# Designing a minibinder against bacterial ribosomal-protein-serine acetyltransferase

Target sequence: MNIWTKLAMFSFFETERLYLRPFFFSDSKAFYEIASNPENLQFIFPSQASLEESQYALANYFMKAPLGVWAICLQGNQEMIGSIKFEKIDEIKKEAEIGYFLKKDSWSQGFMTEVVTKLCQLSFEEFGLKQLSIITHLENQASQKVALKAGFSLFRQFKGSDRYTRKMRDYFEFRYVKGEFSE

Starting minibinder: MDDFLDISDEDLLEAMRLAGVSDLARESLKNIRPLLKLLDDDDDDDDDNPPRSRWYRAVKEAIKRVRDARR

Folding the sequences together gives this model.
Amino acid sequence: MNIWTKLAMFSFFETERLYLRPFFFSDSKAFYEIASNPENLQFIFPSQASLEESQYALANYFMKAPLGVWAICLQGNQEMIGSIKFEKIDEIKKEAEIGYFLKKDSWSQGFMTEVVTKLCQLSFEEFGLKQLSIITHLENQASQKVALKAGFSLFRQFKGSDRYTRKMRDYFEFRYVKGEFSE
Amino acid sequence: MDDFLDISDEDLLEAMRLAGVSDLARESLKNIRPLLKLLDDDDDDDDDNPPRSRWYRAVKEAIKRVRDARR
């Protein structure tokens, strides 16, 4: 069974406190509130100055190709608080890059670590992936904490072109190899 | 009790190499020191679930060993 069929089977999954689902267009106001916060720019498409820009981004970058893209919701009140997705999937090497964001009010409660840990488990046990990566800006300490807590190891520091500004920026790359997960 | 990163760049590079990050440039150390301290004062997480990163745990252990050898 290929990875795309497995991603479809796991379009919905749960963690201890959260559930993950495809985005709905009715998420657009919550998405805009998160996407318009400059503190989340490196995890979301460029800062969304208007609801209309947010609706475009939601539809075209989160809903158009939904497999491997999840909204993160609280189980209690079903509030959408962020997203996790595969930014890149290499079906030949069985490798994928994970990207994520969480609204600031939900930080420091272990939510993203909980989600990333679960997605790593699914990736190795269900999706047939052999390695995962998280690439973070050097200034993004919250994402670095998540990577280390979830089991990722620092692989390298590198300079890369920012996709949106095209300026060179410094990044950490963290990796989690399936063998490390099982052992 | 004191700053576990109170070691030279040479000793930190050796600790990083022992922990399995062999291609790390010396100039990256200025960015890695804050990374290693990031979880040191973290009180917002459960203390009975240490960071799962084998790299992180191995580097902290290697730093302790390098510091002890300097005493």

All structures here were predicted, and every outcome was computed from them rather than measured.

## Step 1: Ile32 to Tyr, Leu38 to Tyr

Replacing binder residues Ile32 and Leu38 with tyrosines was predicted to weaken binding greatly relative to the parent, the best design so far. From helix 2, Ile32 had rested against target Leu154, and Leu38 against target Gln141, Gln144 and Lys145. The variant could not be placed reliably, perhaps because one or both rings were too bulky.

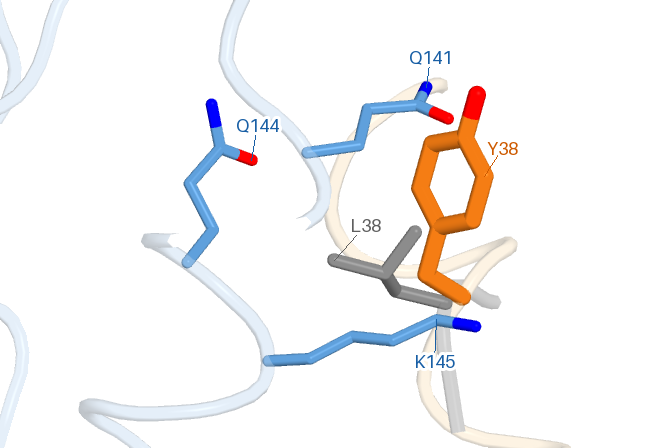
Leu38 to Tyr, overlaid on the parent's pose, with the old side chain gray, the new one orange and target Gln141, Gln144 and Lys145 blue. Only one of the repeated predictions is pictured each time, with dashes for its possible hydrogen bonds; a bond that most other predictions lack is treated as absent in the text.

## Step 2: Val21 to Met, Arg52 to Phe

With Val21 changed to Met and Arg52 to Phe, predicted binding was reduced. In the binder's loops, Met21 newly reached target Leu154, but Phe52 merely touched target Lys149, losing arginine's backbone hydrogen bond to it and its contact with Ala150. Binder Leu35 also left target Phe172, so the losses may have outweighed the gains.

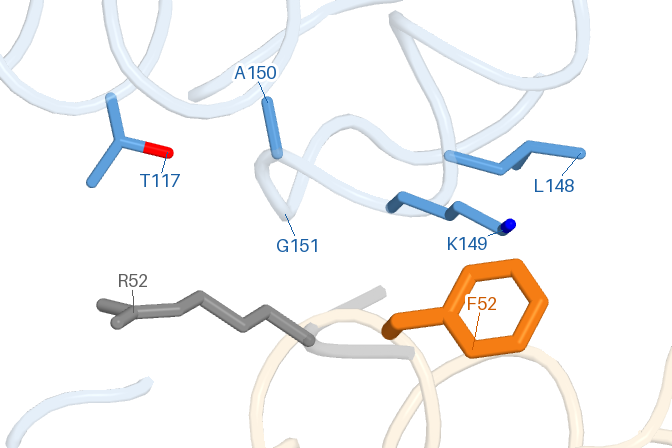
Arg52 to Phe beside target Lys149 and Ala150.

## Step 3: Leu35 to Ile, Trp55 to Met

The variant carrying Leu35 to Ile and Trp55 to Met was inferior by the score. In helix 3, Met55 kept tryptophan's target partners, Leu148, Ser153 and Leu154. In helix 2, Ile35 lost target Phe172 and Phe174 as the binder shifted. Leucine's branching, farther from the backbone, may reach these rings better, though the smaller Met55 could also have contributed.

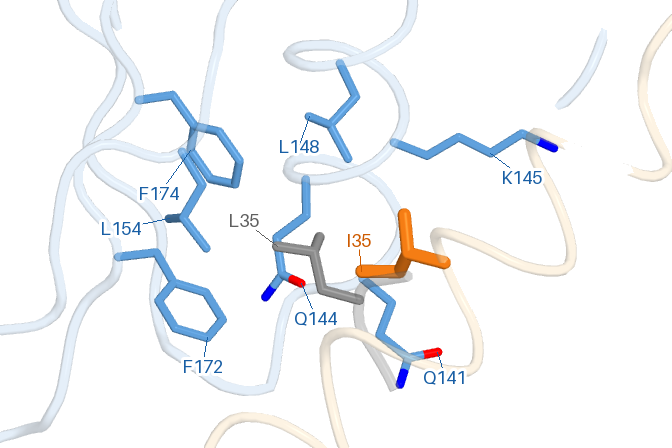
Leu35 to Ile among target Leu148, Phe172 and Phe174.

## Step 4: Ser28 to Thr, Arg52 to Tyr

Changing Ser28 to Thr and Arg52 to Tyr was predicted to destabilize the complex. On helix 2, Thr28 hydrogen-bonded to target Gln157, which serine had only grazed. Tyr52, however, gave up the backbone bond to target Lys149, and binder Leu35 lost target Phe172. The resemblance to step 2 suggested that a ring at position 52 unsettled the interface.

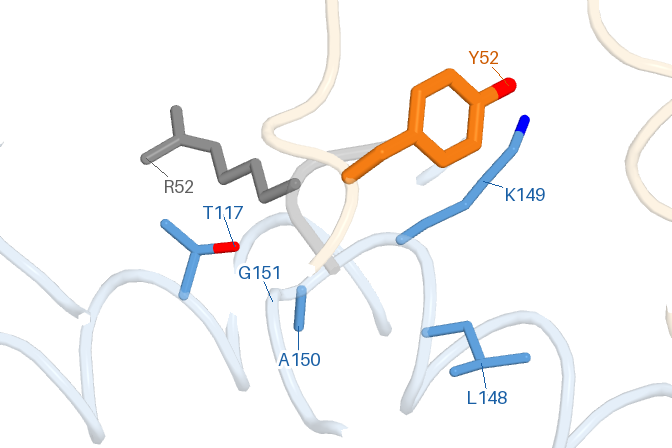
Arg52 to Tyr near target Lys149 and Ala150.

## Step 5: Leu39 to Val, Tyr56 to Trp

Leu39 to Val with Tyr56 to Trp left predicted binding essentially unchanged, and the parent was retained. The shorter Val39, in helix 2, kept target Leu148 but lost Lys145 and Lys149, while Trp56, in helix 3, lost tyrosine's contact with Leu148. The binder repositioned, and new contacts, including its Val21 against target Leu154, may have compensated.

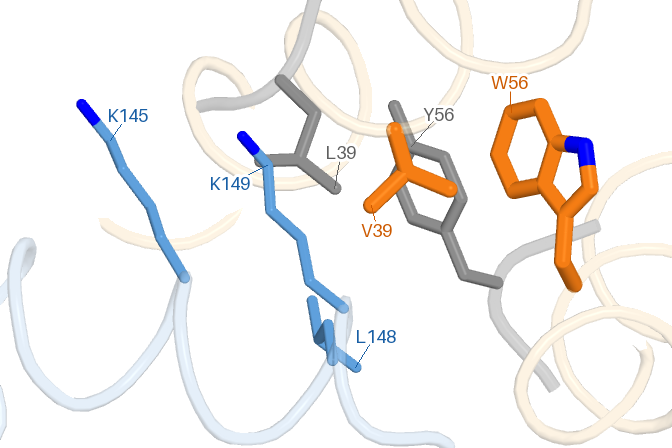
Leu39 to Val and Tyr56 to Trp, with target Lys145, Leu148 and Lys149.

## Step 6: Leu35 to Lys, Arg52 to Lys

When Leu35 and Arg52 both became lysine, the modelled interaction got much weaker. No dependable binding mode emerged. Leu35 had nestled among target Leu148, Phe172 and Phe174, where burying a charge would probably be costly, although the loop replacement could have shared the blame.

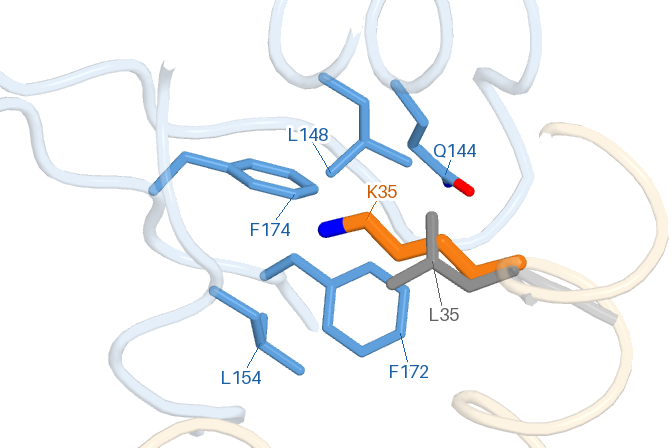
Leu35 to Lys, overlaid on the parent's pose, by target Leu148, Phe172 and Phe174.

## Step 7: Arg52 to Lys, Ser53 to Pro

Pairing Arg52 to Lys with Ser53 to Pro sharply reduced predicted binding. In the parent, this loop had hydrogen-bonded to the backbone of target Leu148, Lys149 and Phe152. Proline lacks serine's hydroxyl and amide hydrogen, but the variant's placement was too uncertain to show which replacement mattered.

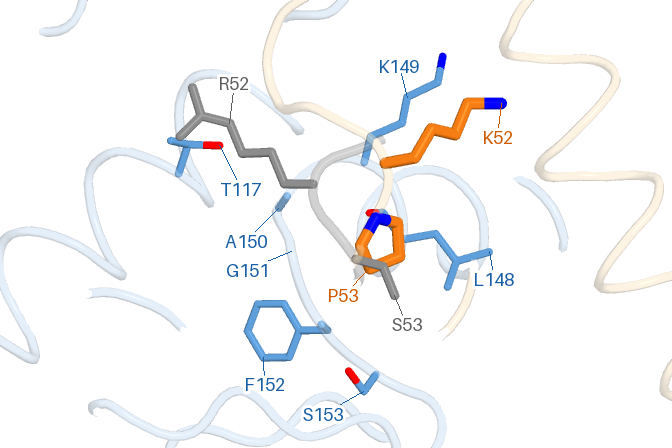
Arg52 to Lys and Ser53 to Pro, overlaid on the parent's pose, near target Leu148, Lys149 and Phe152.

## Step 8: Val21 to Ser, Leu39 to Ile

Val21 to Ser together with Leu39 to Ile was predicted to strengthen binding, and this variant became the parent. Ser21, like valine, made no lasting contact. Ile39 stayed against target Lys145 and Leu148 but released Lys149, and binder Trp55 gained a backbone hydrogen bond to target Ser153. That bond may have helped, but neither replacement could be credited alone.

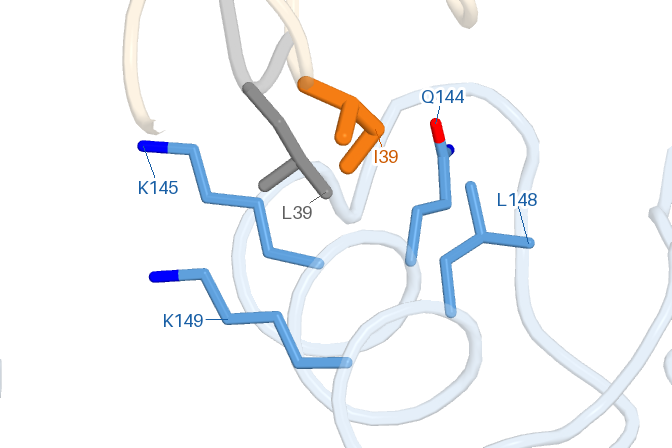
Leu39 to Ile alongside target Lys145, Leu148 and Lys149.

## Step 9: Arg52 to Glu, Ser53 to Met

The combination of Arg52 to Glu and Ser53 to Met was far inferior by the score. The parent's loop had been bonded to the backbone of target Leu148, Lys149 and Phe152, whereas the variant found no convincing position. Charge reversal, added bulk or both may have disrupted that close fit.

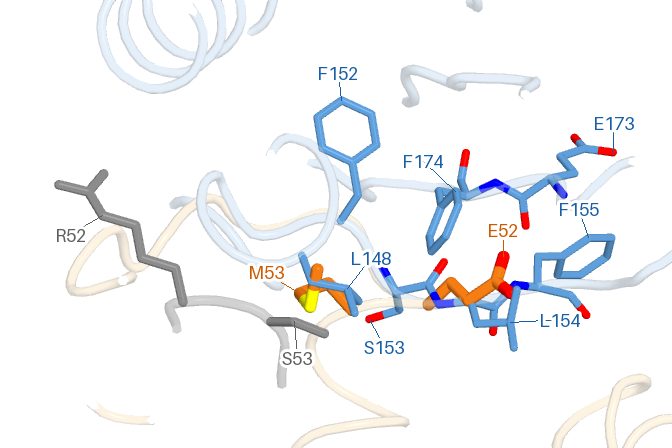
Arg52 to Glu and Ser53 to Met, overlaid on the parent's pose, with target Leu148 and Phe152.

## Step 10: Ser28 to Asn, Asp42 to His

Replacing Ser28 with Asn and Asp42 with His weakened the modelled interaction. Asn28 still touched target Gln157, but without the hydrogen bond that serine made in this parent. His42, in helix 2, lost aspartate's salt bridges to target Lys145 and Lys149. Removing a negative charge beside these lysines was a plausible cause.

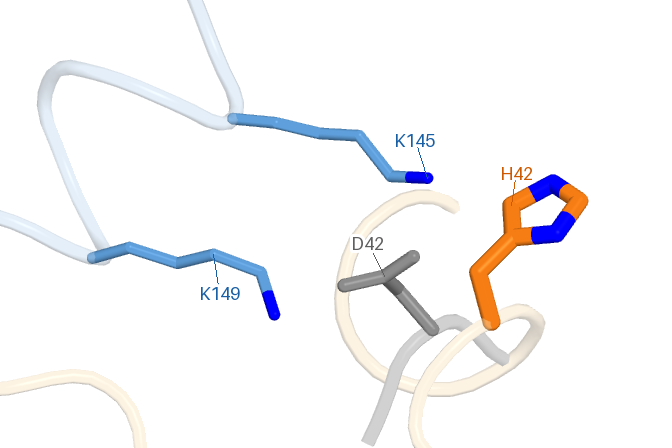
Asp42 to His facing target Lys145 and Lys149.

## Step 11: Met16 to Leu, Ser28 to Asp

Predicted binding improved with Met16 to Leu and Ser28 to Asp, and both were carried forward. Position 16, in helix 1, remained without a stable contact, and Asp28 touched target Gln157 without serine's hydrogen bond. The binder shifted: its Arg52 let go of target Lys149 and Ala150, its Ser21 bonded to the backbone of target Leu154, and its Asp23 met target Phe155 and Arg156. The benefit may have come from this new seating along the target's strand.

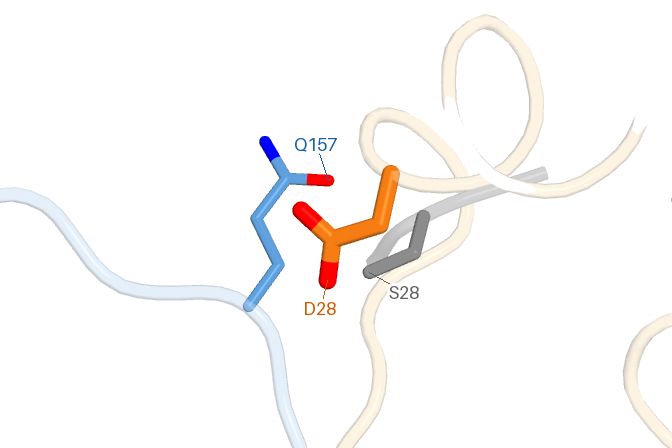
Ser28 to Asp next to target Gln157.

## Step 12: Ser22 to Ile, Ile39 to Asn

Ser22 to Ile plus Ile39 to Asn was predicted to destabilize the complex severely. Loop residue Ile22 gained packing and a backbone bond with target Phe155, but its neighbours Asp23 and Leu24 lost contacts along that strand. Asn39 kept only target Leu148, losing Lys149. A polar amide probably suited this greasy spot poorly, though Ile22 may also have disturbed its loop.

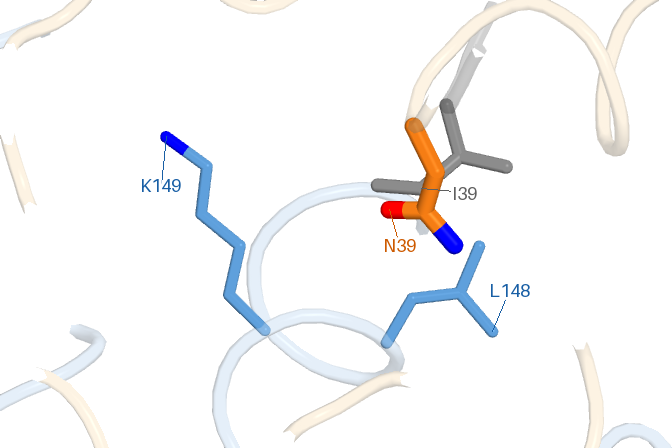
Ile39 to Asn by target Leu148 and Lys149.

## Step 13: Asp23 to Asn, Asp28 to Asn

Turning Asp23 and Asp28 into asparagines made little difference to predicted binding, so the parent stayed. Asn23 kept target Phe155 but lost Arg156, while Asn28 added a hydrogen bond to target Gln157. Neither negative charge appeared essential, although opposing effects could have cancelled.

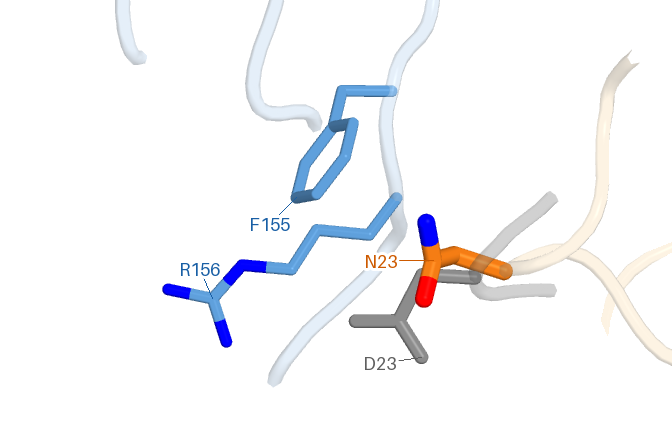
Asp23 to Asn near target Phe155 and Arg156.

## Step 14: Asp42 to Trp, Ser53 to Ala

With Asp42 to Trp and Ser53 to Ala, the modelled interaction got weaker. Trp42 lay against target Lys145, Leu148 and Lys149 but could not reproduce the salt bridge to Lys149, and Ala53 only brushed Leu148. As in step 10, packing seemed a poor substitute for charge at position 42.

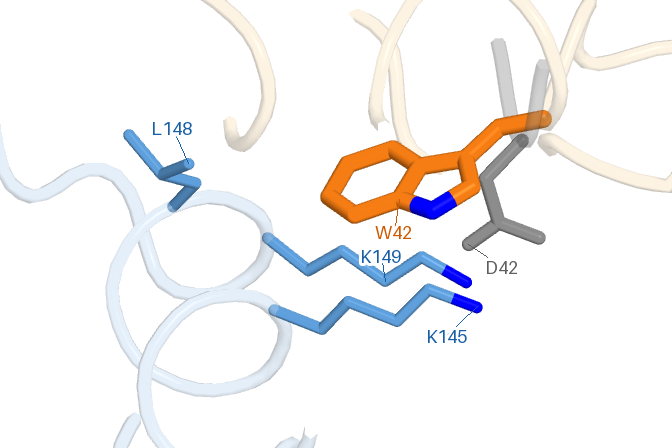
Asp42 to Trp against target Lys145, Leu148 and Lys149.

## Step 15: Leu38 to Val, Arg54 to Lys

Leu38 to Val combined with Arg54 to Lys was predicted to weaken binding. Val38 retained target Gln141 and Lys145, but Lys54, in helix 3, scarcely reached target Phe181. Arginine's flat guanidinium group may lie against that ring better, though valine's smaller surface could also have mattered.

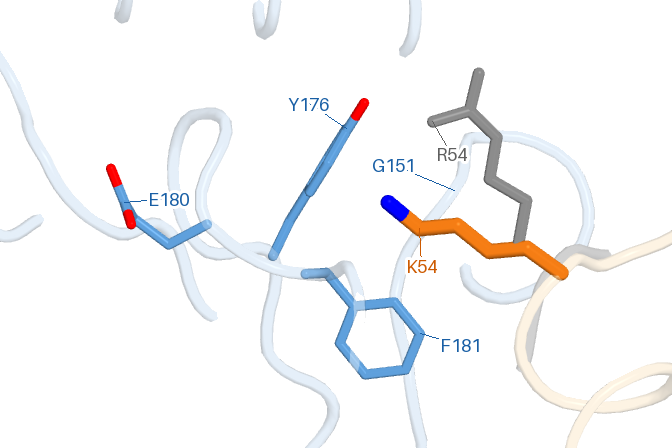
Arg54 to Lys near target Tyr176 and Phe181.

## Step 16: Leu24 to Met, Arg52 to Leu

The design with Leu24 to Met and Arg52 to Leu was inferior by the score. Loop residue Met24 preserved contacts with target Leu154 and Arg156, and position 52 had no persistent partner before or after. These sites did not explain the decline, although elsewhere binder Asp23 lost target Phe155 and binder Ile32 lost target Phe172.

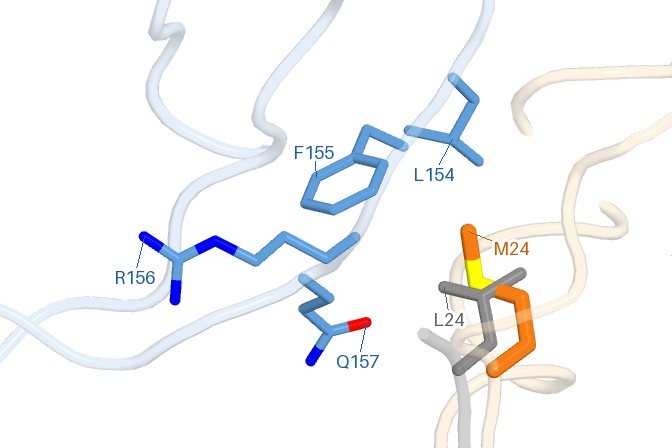
Leu24 to Met beside target Leu154 and Arg156.

## Step 17: Asp23 to Glu, Ser53 to Pro

Asp23 to Glu with Ser53 to Pro was predicted to stabilize the complex, and both were kept. Glu23 held target Phe155 but lost Arg156, while Pro53 added target Lys149 to serine's contact with Leu148. Unlike in step 7, Arg52 was retained and Ser53 had already lost its hydrogen bonds, so proline may have stiffened the loop at little cost. Its contribution was not separated from that of Glu23.

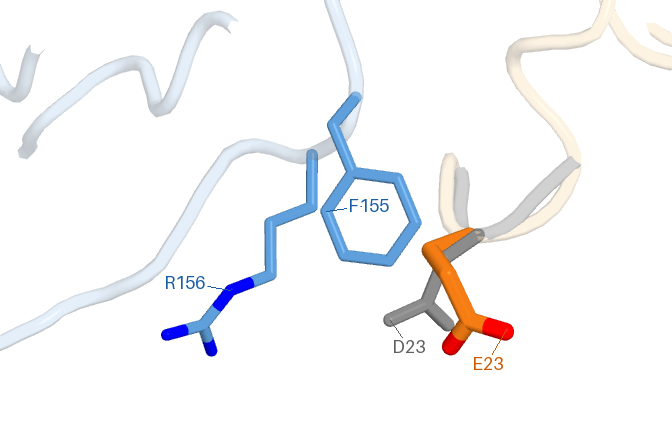
Asp23 to Glu with target Phe155 and Arg156.

## The resulting design

The step 17 variant was the best overall, with a confidently modelled interface and far stronger predicted binding than the starting design. It carried Met16 to Leu, Val21 to Ser, Asp23 to Glu, Ser28 to Asp, Leu39 to Ile and Ser53 to Pro.

Final sequence: MDDFLDISDEDLLEALRLAGSSELAREDLKNIRPLLKLIDDDDDDDDDNPPRPRWYRAVKEAIKRVRDARR

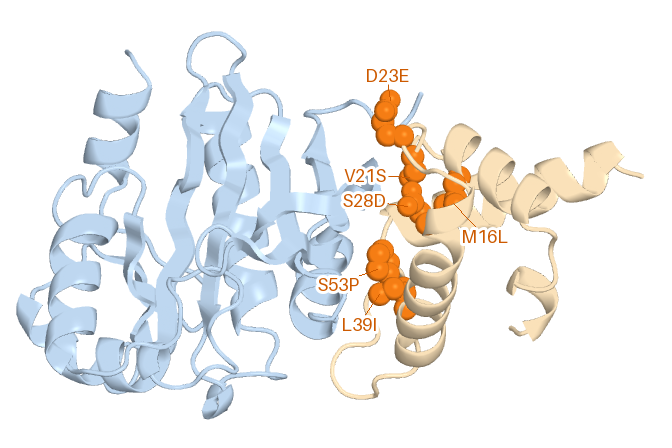
The final complex, with the target pale blue, the binder pale orange and side chains that differ from the start as orange spheres.

## What the predictions favored

Because replacements came in pairs, these preferences remained inferences. The predictions favored a hydrophobic core: binder Leu35 against target Leu148, Phe172 and Phe174, Ile32 and Trp55 against target Leu154, and aliphatic side chains at 38 and 39 along the target's helix.

Around that core, they favored binder Asp42 paired with target Lys145 and Lys149, Asn31 hydrogen-bonded to target Gln157, and Arg54 against target Tyr176 and Phe181. Binder Ser21, Glu23 and Leu24 followed the target strand from Leu154 to Arg156, and Pro53 fitted the later pose.

The predictions argued against tyrosines at 32 and 38 together, a charge at 35, a polar residue at 39 and removal of the acid at 42. Every variant lacking Arg52 also had reduced predicted binding, even after that residue had left the interface.